Engineer: The target is an Acinetobacter anti-bacteriophage protein A/HamA C-terminal domain-containing protein: MIESLCTLAEIQLDQHNFKVLELKDENFDALKNILVSEFPETYLSKSSFERTMSLLGQQAAYSKLKSKFPKGKKLRSGDVGEVISRTYIEKHLDYVVPIKKLQWRDHREMAMRGDDVIAIKIDGDDINFIKCEAKSVQSLNKKTLLEARKELDQHDGKPSPHSLDFIIERLYEIKNDELAEKLETHKYHKRIRKQDFSHLLFVFTKSNPNSLQKDAFEAYKGDFCQISVGLKTAKHQELVTSVFEELNSQYE

The starting binder is a nanobody: QVQLQESGGGLVQPGGSLRLSCAASGFTGRILNMSWVRQAPGEGREWVSRIFIAFGLTYYADSVKGRFTIARDNVKNTLYLLMDSLKSDDTAVYYCARDVYDSSTRKTEEYWGQGTQVTVSS

Co-folded model of the target and the binder:
Amino acid sequence: MIESLCTLAEIQLDQHNFKVLELKDENFDALKNILVSEFPETYLSKSSFERTMSLLGQQAAYSKLKSKFPKGKKLRSGDVGEVISRTYIEKHLDYVVPIKKLQWRDHREMAMRGDDVIAIKIDGDDINFIKCEAKSVQSLNKKTLLEARKELDQHDGKPSPHSLDFIIERLYEIKNDELAEKLETHKYHKRIRKQDFSHLLFVFTKSNPNSLQKDAFEAYKGDFCQISVGLKTAKHQELVTSVFEELNSQYE
Amino acid sequence: QVQLQESGGGLVQPGGSLRLSCAASGFTGRILNMSWVRQAPGEGREWVSRIFIAFGLTYYADSVKGRFTIARDNVKNTLYLLMDSLKSDDTAVYYCARDVYDSSTRKTEEYWGQGTQVTVSS
């Protein structure tokens, strides 16, 4: 669990919640290992890996997976931010992120148009949503927080219609027809309302979130429930580098 | 020196259970998969189960599906085979094996343990 690896401070402000997590130095490798285990499915489906292995053998399947790993530092850092935030959502917020959009990074403009990260929780007949923005930066600054707020506020704070359609179509493709049908029915029969959404801002940084990120959290005056999480580590860039060094070593 | 050492074999009655372990040491290359293979007296080797490092994918021979479970512990560098509902036909020496890729030689090598005896007898 990510929270058990960290010290935790928490602020509740009406319906809004801010958490500051600081990774304990002795738990660097534990967090790295959690992330490394999450990365294969981030980029390639299990069924695609199995199919390649069945047709072409295990070495070809491993090579196909490795070919999906980005090489640039900025892209790697952003991908780590996305994976940490997804892991946090699923392990600590009891939501699911049903579509790992980076599996489609190379072929569809839908994924390239800044499609939102959307988490989903079924609650009886209702569906609750999290619109997520993740930032992975060594030094946190006001510009980064303003950009994150701008991204979350797009489309009146809701996901773009394109993002929901992308998710529904991808769910049918992976044969999760039950969830796809629930989402499609919900979209056509109910308006998606602000009260059905929370926003998540996840910041992974070397900086102290308990300053700028706290200020941004307290300054929010909009209508959406805000969840703000700052994960501080003294070795931010080292963690990003170590994750990809381990992935390269495991998947050649 | 690289080593694979099986343990946990023994004598058990039909319908019983055993857990086999395979401890590994000295490996430096990238592990691609780990497997259990068995050999009954007078028979050829029969493939039992395999686990791939990627995604943790598991495969089982039809003769053991639903009765055996392969698992690994990365921290202890140990492979397990949990065997339930054992039958007399499961009597064999059980070997662990693994394929390891060495990037410096660009070769995949197969390594085997010494085996552990499982006897299912009423």

Where do they meet?

Analyst: Numbering each chain sequentially, the binder's CDR2 loop covers a mostly helical patch around target Pro40, Phe49 and Tyr62, while CDR1 reaches the target's C-terminal end. All structures and binding effects here are predictions, so experiments could disagree.

Engineer: What does Arg30→Ser + Ala54→Met + Phe55→Asn do to the binder?

Analyst: Computed binding goes down sharply. Arg30 originally lies against the target's C-terminus, and Ala54 and Phe55 against its Phe49. The variant cannot be placed reliably, so no single mutation takes the blame.

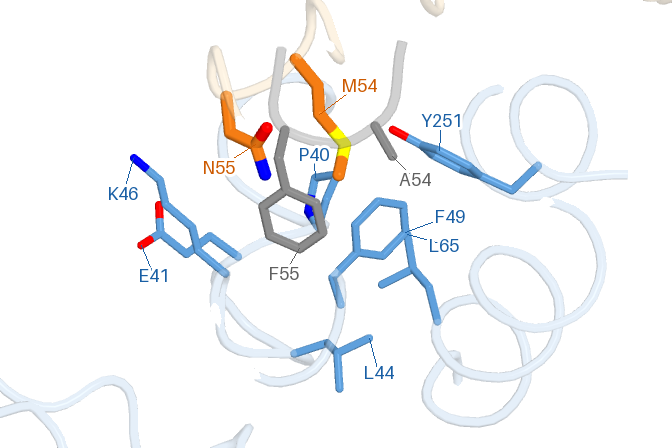
Phe55→Asn and Ala54→Met, with old side chains gray, new ones orange, and target residues including Pro40 and Phe49 blue. Dashes in these pictures mark polar contacts in a single prediction; some don't hold up in repeat predictions, and the text doesn't count them.

Engineer: And Ala54→Met + Gly56→Arg, both in CDR2?

Analyst: Computed binding goes up greatly, making this the reference. Met54 keeps alanine's aromatic neighbours and adds target Pro40 and Leu65, plausibly filling hydrophobic space. Arg56 only grazes target Lys46. The binder also shifts, giving its Arg30 a salt bridge to target Glu246.

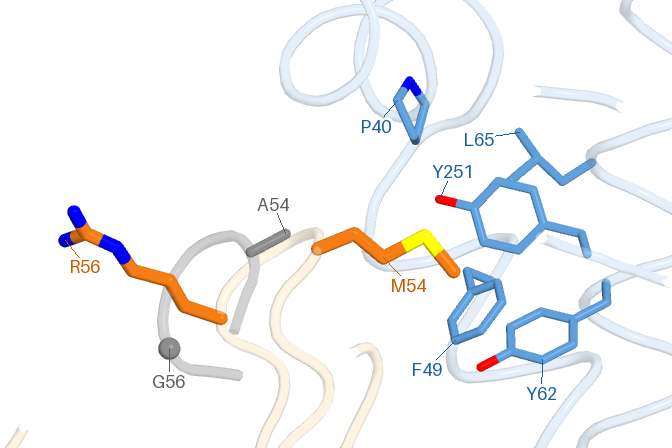
Ala54→Met + Gly56→Arg near target Pro40, Phe49 and Leu65, with the old binder overlaid on the new pose.

Engineer: What about Leu32→His + Phe52→Thr + Ser103→Lys, across all three loops?

Analyst: That is predicted to be strongly deleterious, with no dependable pose. Possible costs include Phe52's packing against target Phe49 and Met53, and Ser103's hydrogen bond to target Glu246.

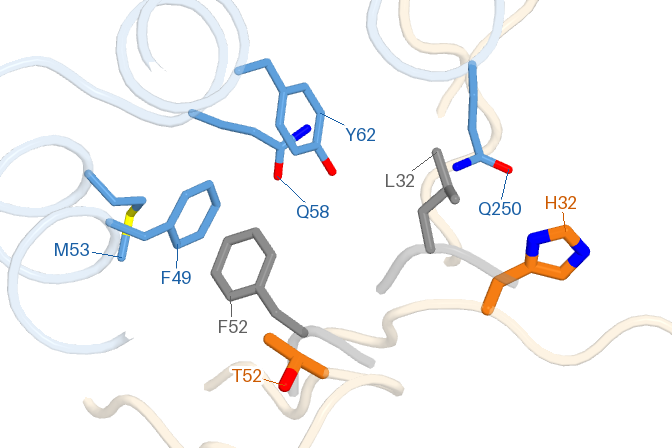
Phe52→Thr and Leu32→His, overlaid on the earlier pose near target Phe49, Met53 and Gln250.

Engineer: How does Met54→Ala + Glu109→Gln fare?

Analyst: Computed binding goes down steeply. Alanine loses target Pro40 and Leu65, the pose shifts, and binder Arg30 loses its salt bridge. Position 109 has no lasting contact either way, so removing methionine is the likelier cause.

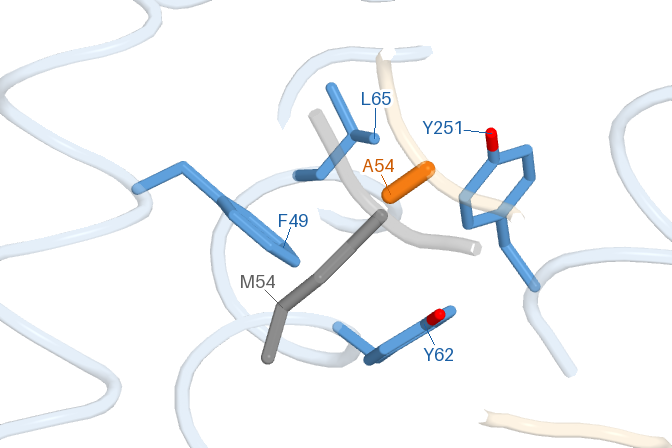
Met54→Ala near target Phe49, Tyr62 and Leu65, with the old binder overlaid on the new pose.

Engineer: And Arg50→Lys + Leu57→Ala + Thr108→Val?

Analyst: This round is predicted to be beneficial and becomes the reference. In CDR2, Lys50 preserves a hydrogen bond to target Gln58, Ala57 gives up target Lys46, and Thr58's backbone gains a hydrogen bond to target Glu50. In CDR3, Val108 replaces a hydrogen bond to target Gln250 with packing. Their contributions cannot be separated.

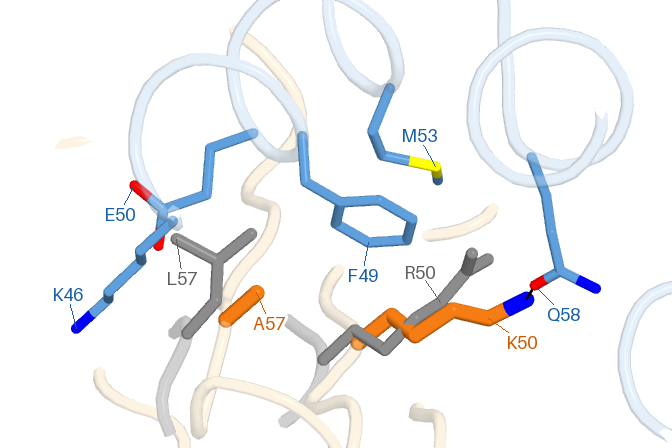
Leu57→Ala and Arg50→Lys near target Lys46, Glu50 and Gln58.

Engineer: What does Thr58→Leu do?

Analyst: Computed binding holds about level, and the reference stays. The bond to target Glu50 survives, presumably because it uses the binder's backbone.

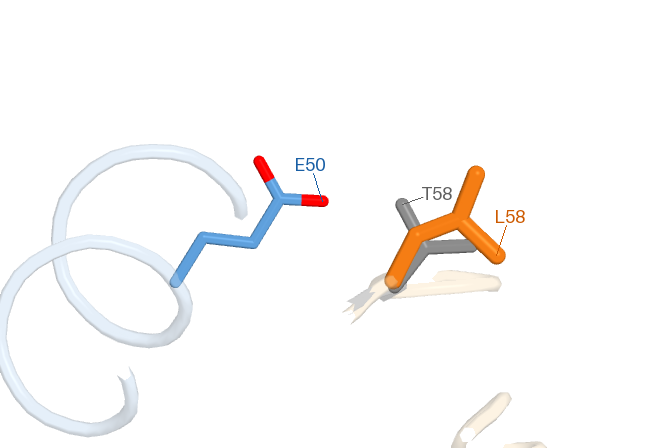
Thr58→Leu beside target Glu50.

Engineer: What about Met54→Phe + Ala57→Leu + Asp99→His?

Analyst: Together they are predicted to be highly deleterious. Phe54 loses target Phe49 and Leu65, perhaps because a rigid ring fits less readily than methionine. Leu57 keeps alanine's partners, but neighbouring Thr58 loses its bond to target Glu50. His99 makes no persistent contact.

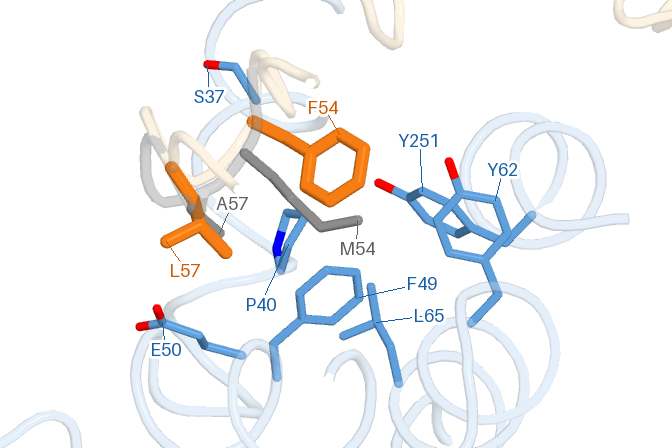
Met54→Phe and Ala57→Leu near target Phe49, Glu50 and Leu65.

Engineer: And Asp99→His alone, in CDR3?

Analyst: It is predicted to be neutral and is not kept. Either residue merely brushes target Gln58. The previous loss therefore probably involves position 54, 57 or both.

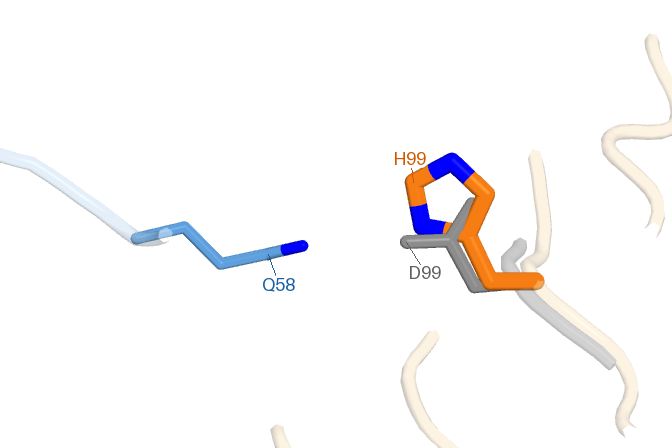
Asp99→His beside target Gln58.

Engineer: How does Phe55→Leu fare?

Analyst: Computed binding goes up substantially, giving a new reference. Leucine retains only target Pro40 and Phe49 from the ring's broader footprint. Binder Met54 trades target Phe49, Tyr62 and Leu65 for Ser37, while binder Arg56 gains a salt bridge to target Glu41. A smaller hydrophobic residue may let the loop settle better.

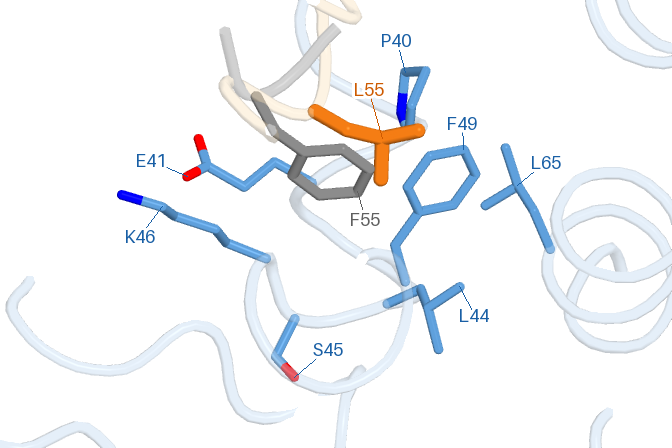
Phe55→Leu near target Pro40, Glu41 and Phe49.

Engineer: And Val108→Trp?

Analyst: Computed binding goes down sharply, and the binder's placement becomes uncertain. Valine rests against target Gln250, where tryptophan may be too bulky.

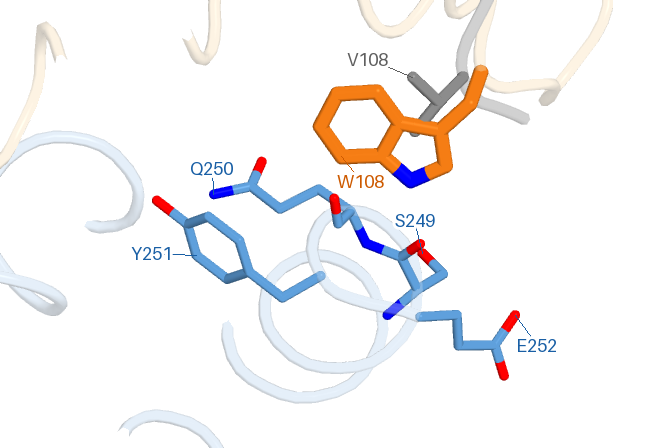
Val108→Trp, overlaid on the earlier pose near target Gln250 and Tyr251.

Engineer: What does Met54→Ala + Arg56→Gly do?

Analyst: The pair is predicted to be deleterious. Ala54 keeps target Pro40 but loses Ser37, and glycine cannot form the salt bridge to target Glu41. Either loss could matter.

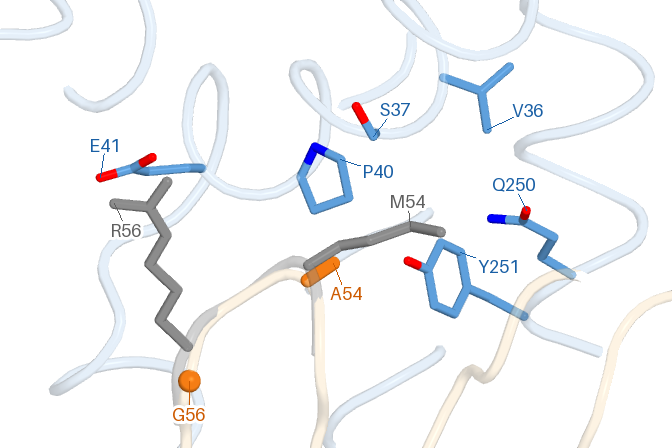
Met54→Ala + Arg56→Gly near target Ser37, Pro40 and Glu41.

Engineer: What about Leu32→Tyr + Met54→Arg + Leu55→Ile?

Analyst: Computed binding goes down a long way, leaving no trustworthy pose. In the reference, Leu32 touches target Gln250, while Met54 and Leu55 share target Pro40. Charge beside that nonpolar ring may be costly, though the other shape changes could also contribute.

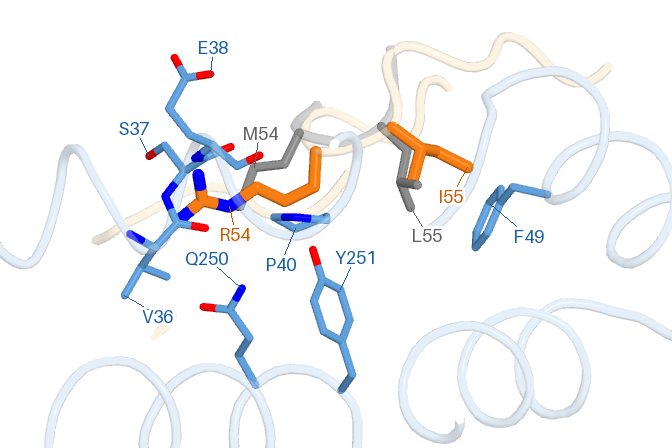
Leu55→Ile and Met54→Arg, overlaid on the earlier pose near target Ser37, Pro40 and Phe49.

Engineer: And Phe52→Glu + Tyr101→Phe + Ser103→Arg?

Analyst: This set is predicted to be severely deleterious. Its new contacts are uncertain, but glutamate would put charge against target Phe49 and Met53. The other mutations remove hydroxyls from residues that hydrogen-bond to target Ser249 and Glu246.

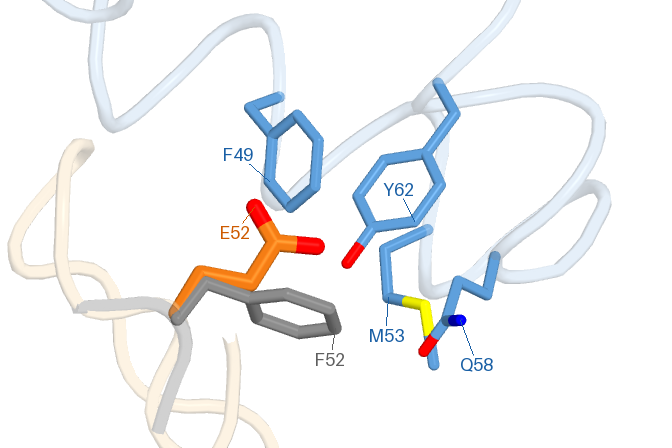
Phe52→Glu, overlaid on the earlier pose near target Phe49, Met53 and Tyr62.

Engineer: How does Thr58→Arg fare?

Analyst: Computed binding is essentially unchanged, so the reference stands. The backbone bond to target Glu50 persists, and the like charge of nearby target Lys46 appears tolerated.

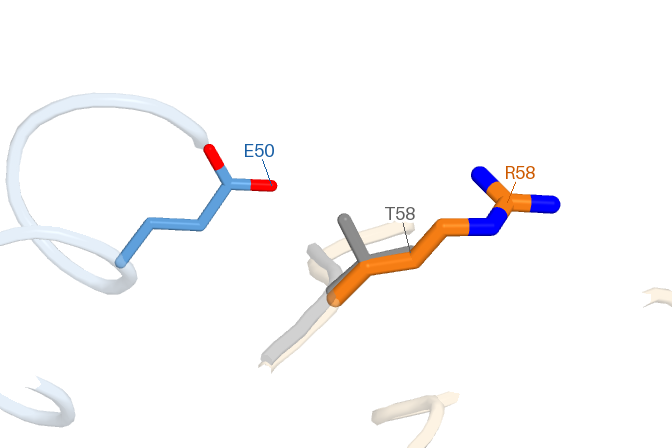
Thr58→Arg beside target Glu50.

Engineer: Which design is best overall?

Analyst: The one carrying Arg50→Lys + Ala54→Met + Phe55→Leu + Gly56→Arg + Leu57→Ala + Thr108→Val, with computed binding far above the start: QVQLQESGGGLVQPGGSLRLSCAASGFTGRILNMSWVRQAPGEGREWVSKIFIMLRATYYADSVKGRFTIARDNVKNTLYLLMDSLKSDDTAVYYCARDVYDSSTRKVEEYWGQGTQVTVSS

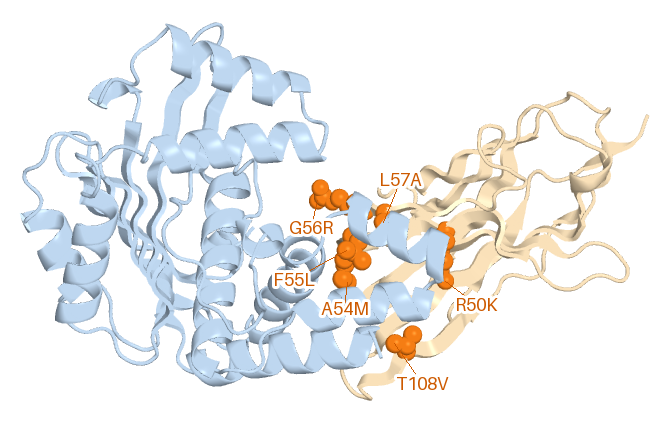
The final complex, with the target pale blue, the binder pale orange, and side chains that differ from the start as orange spheres.

Engineer: What does this target want from a binder?

Analyst: The predictions favor a hydrophobic CDR2 over target Pro40, Phe49 and Met53: aromatic Phe52, flexible Met54 and compact Leu55, the only gain traced to a single mutation. Around it, they favor arginines at binder positions 30, 56 and 106 facing target Glu246, Glu41 and Glu245, with hydrogen bonds from binder Tyr101 and Ser103, though none of these is tested alone.

Binder positions 58 and 99 tolerate the substitutions tried. The predictions argue against great bulk at 108 and, less certainly because the mutations come in groups, against polar or charged residues at 52, 54 and 55, or alanine or phenylalanine at 54.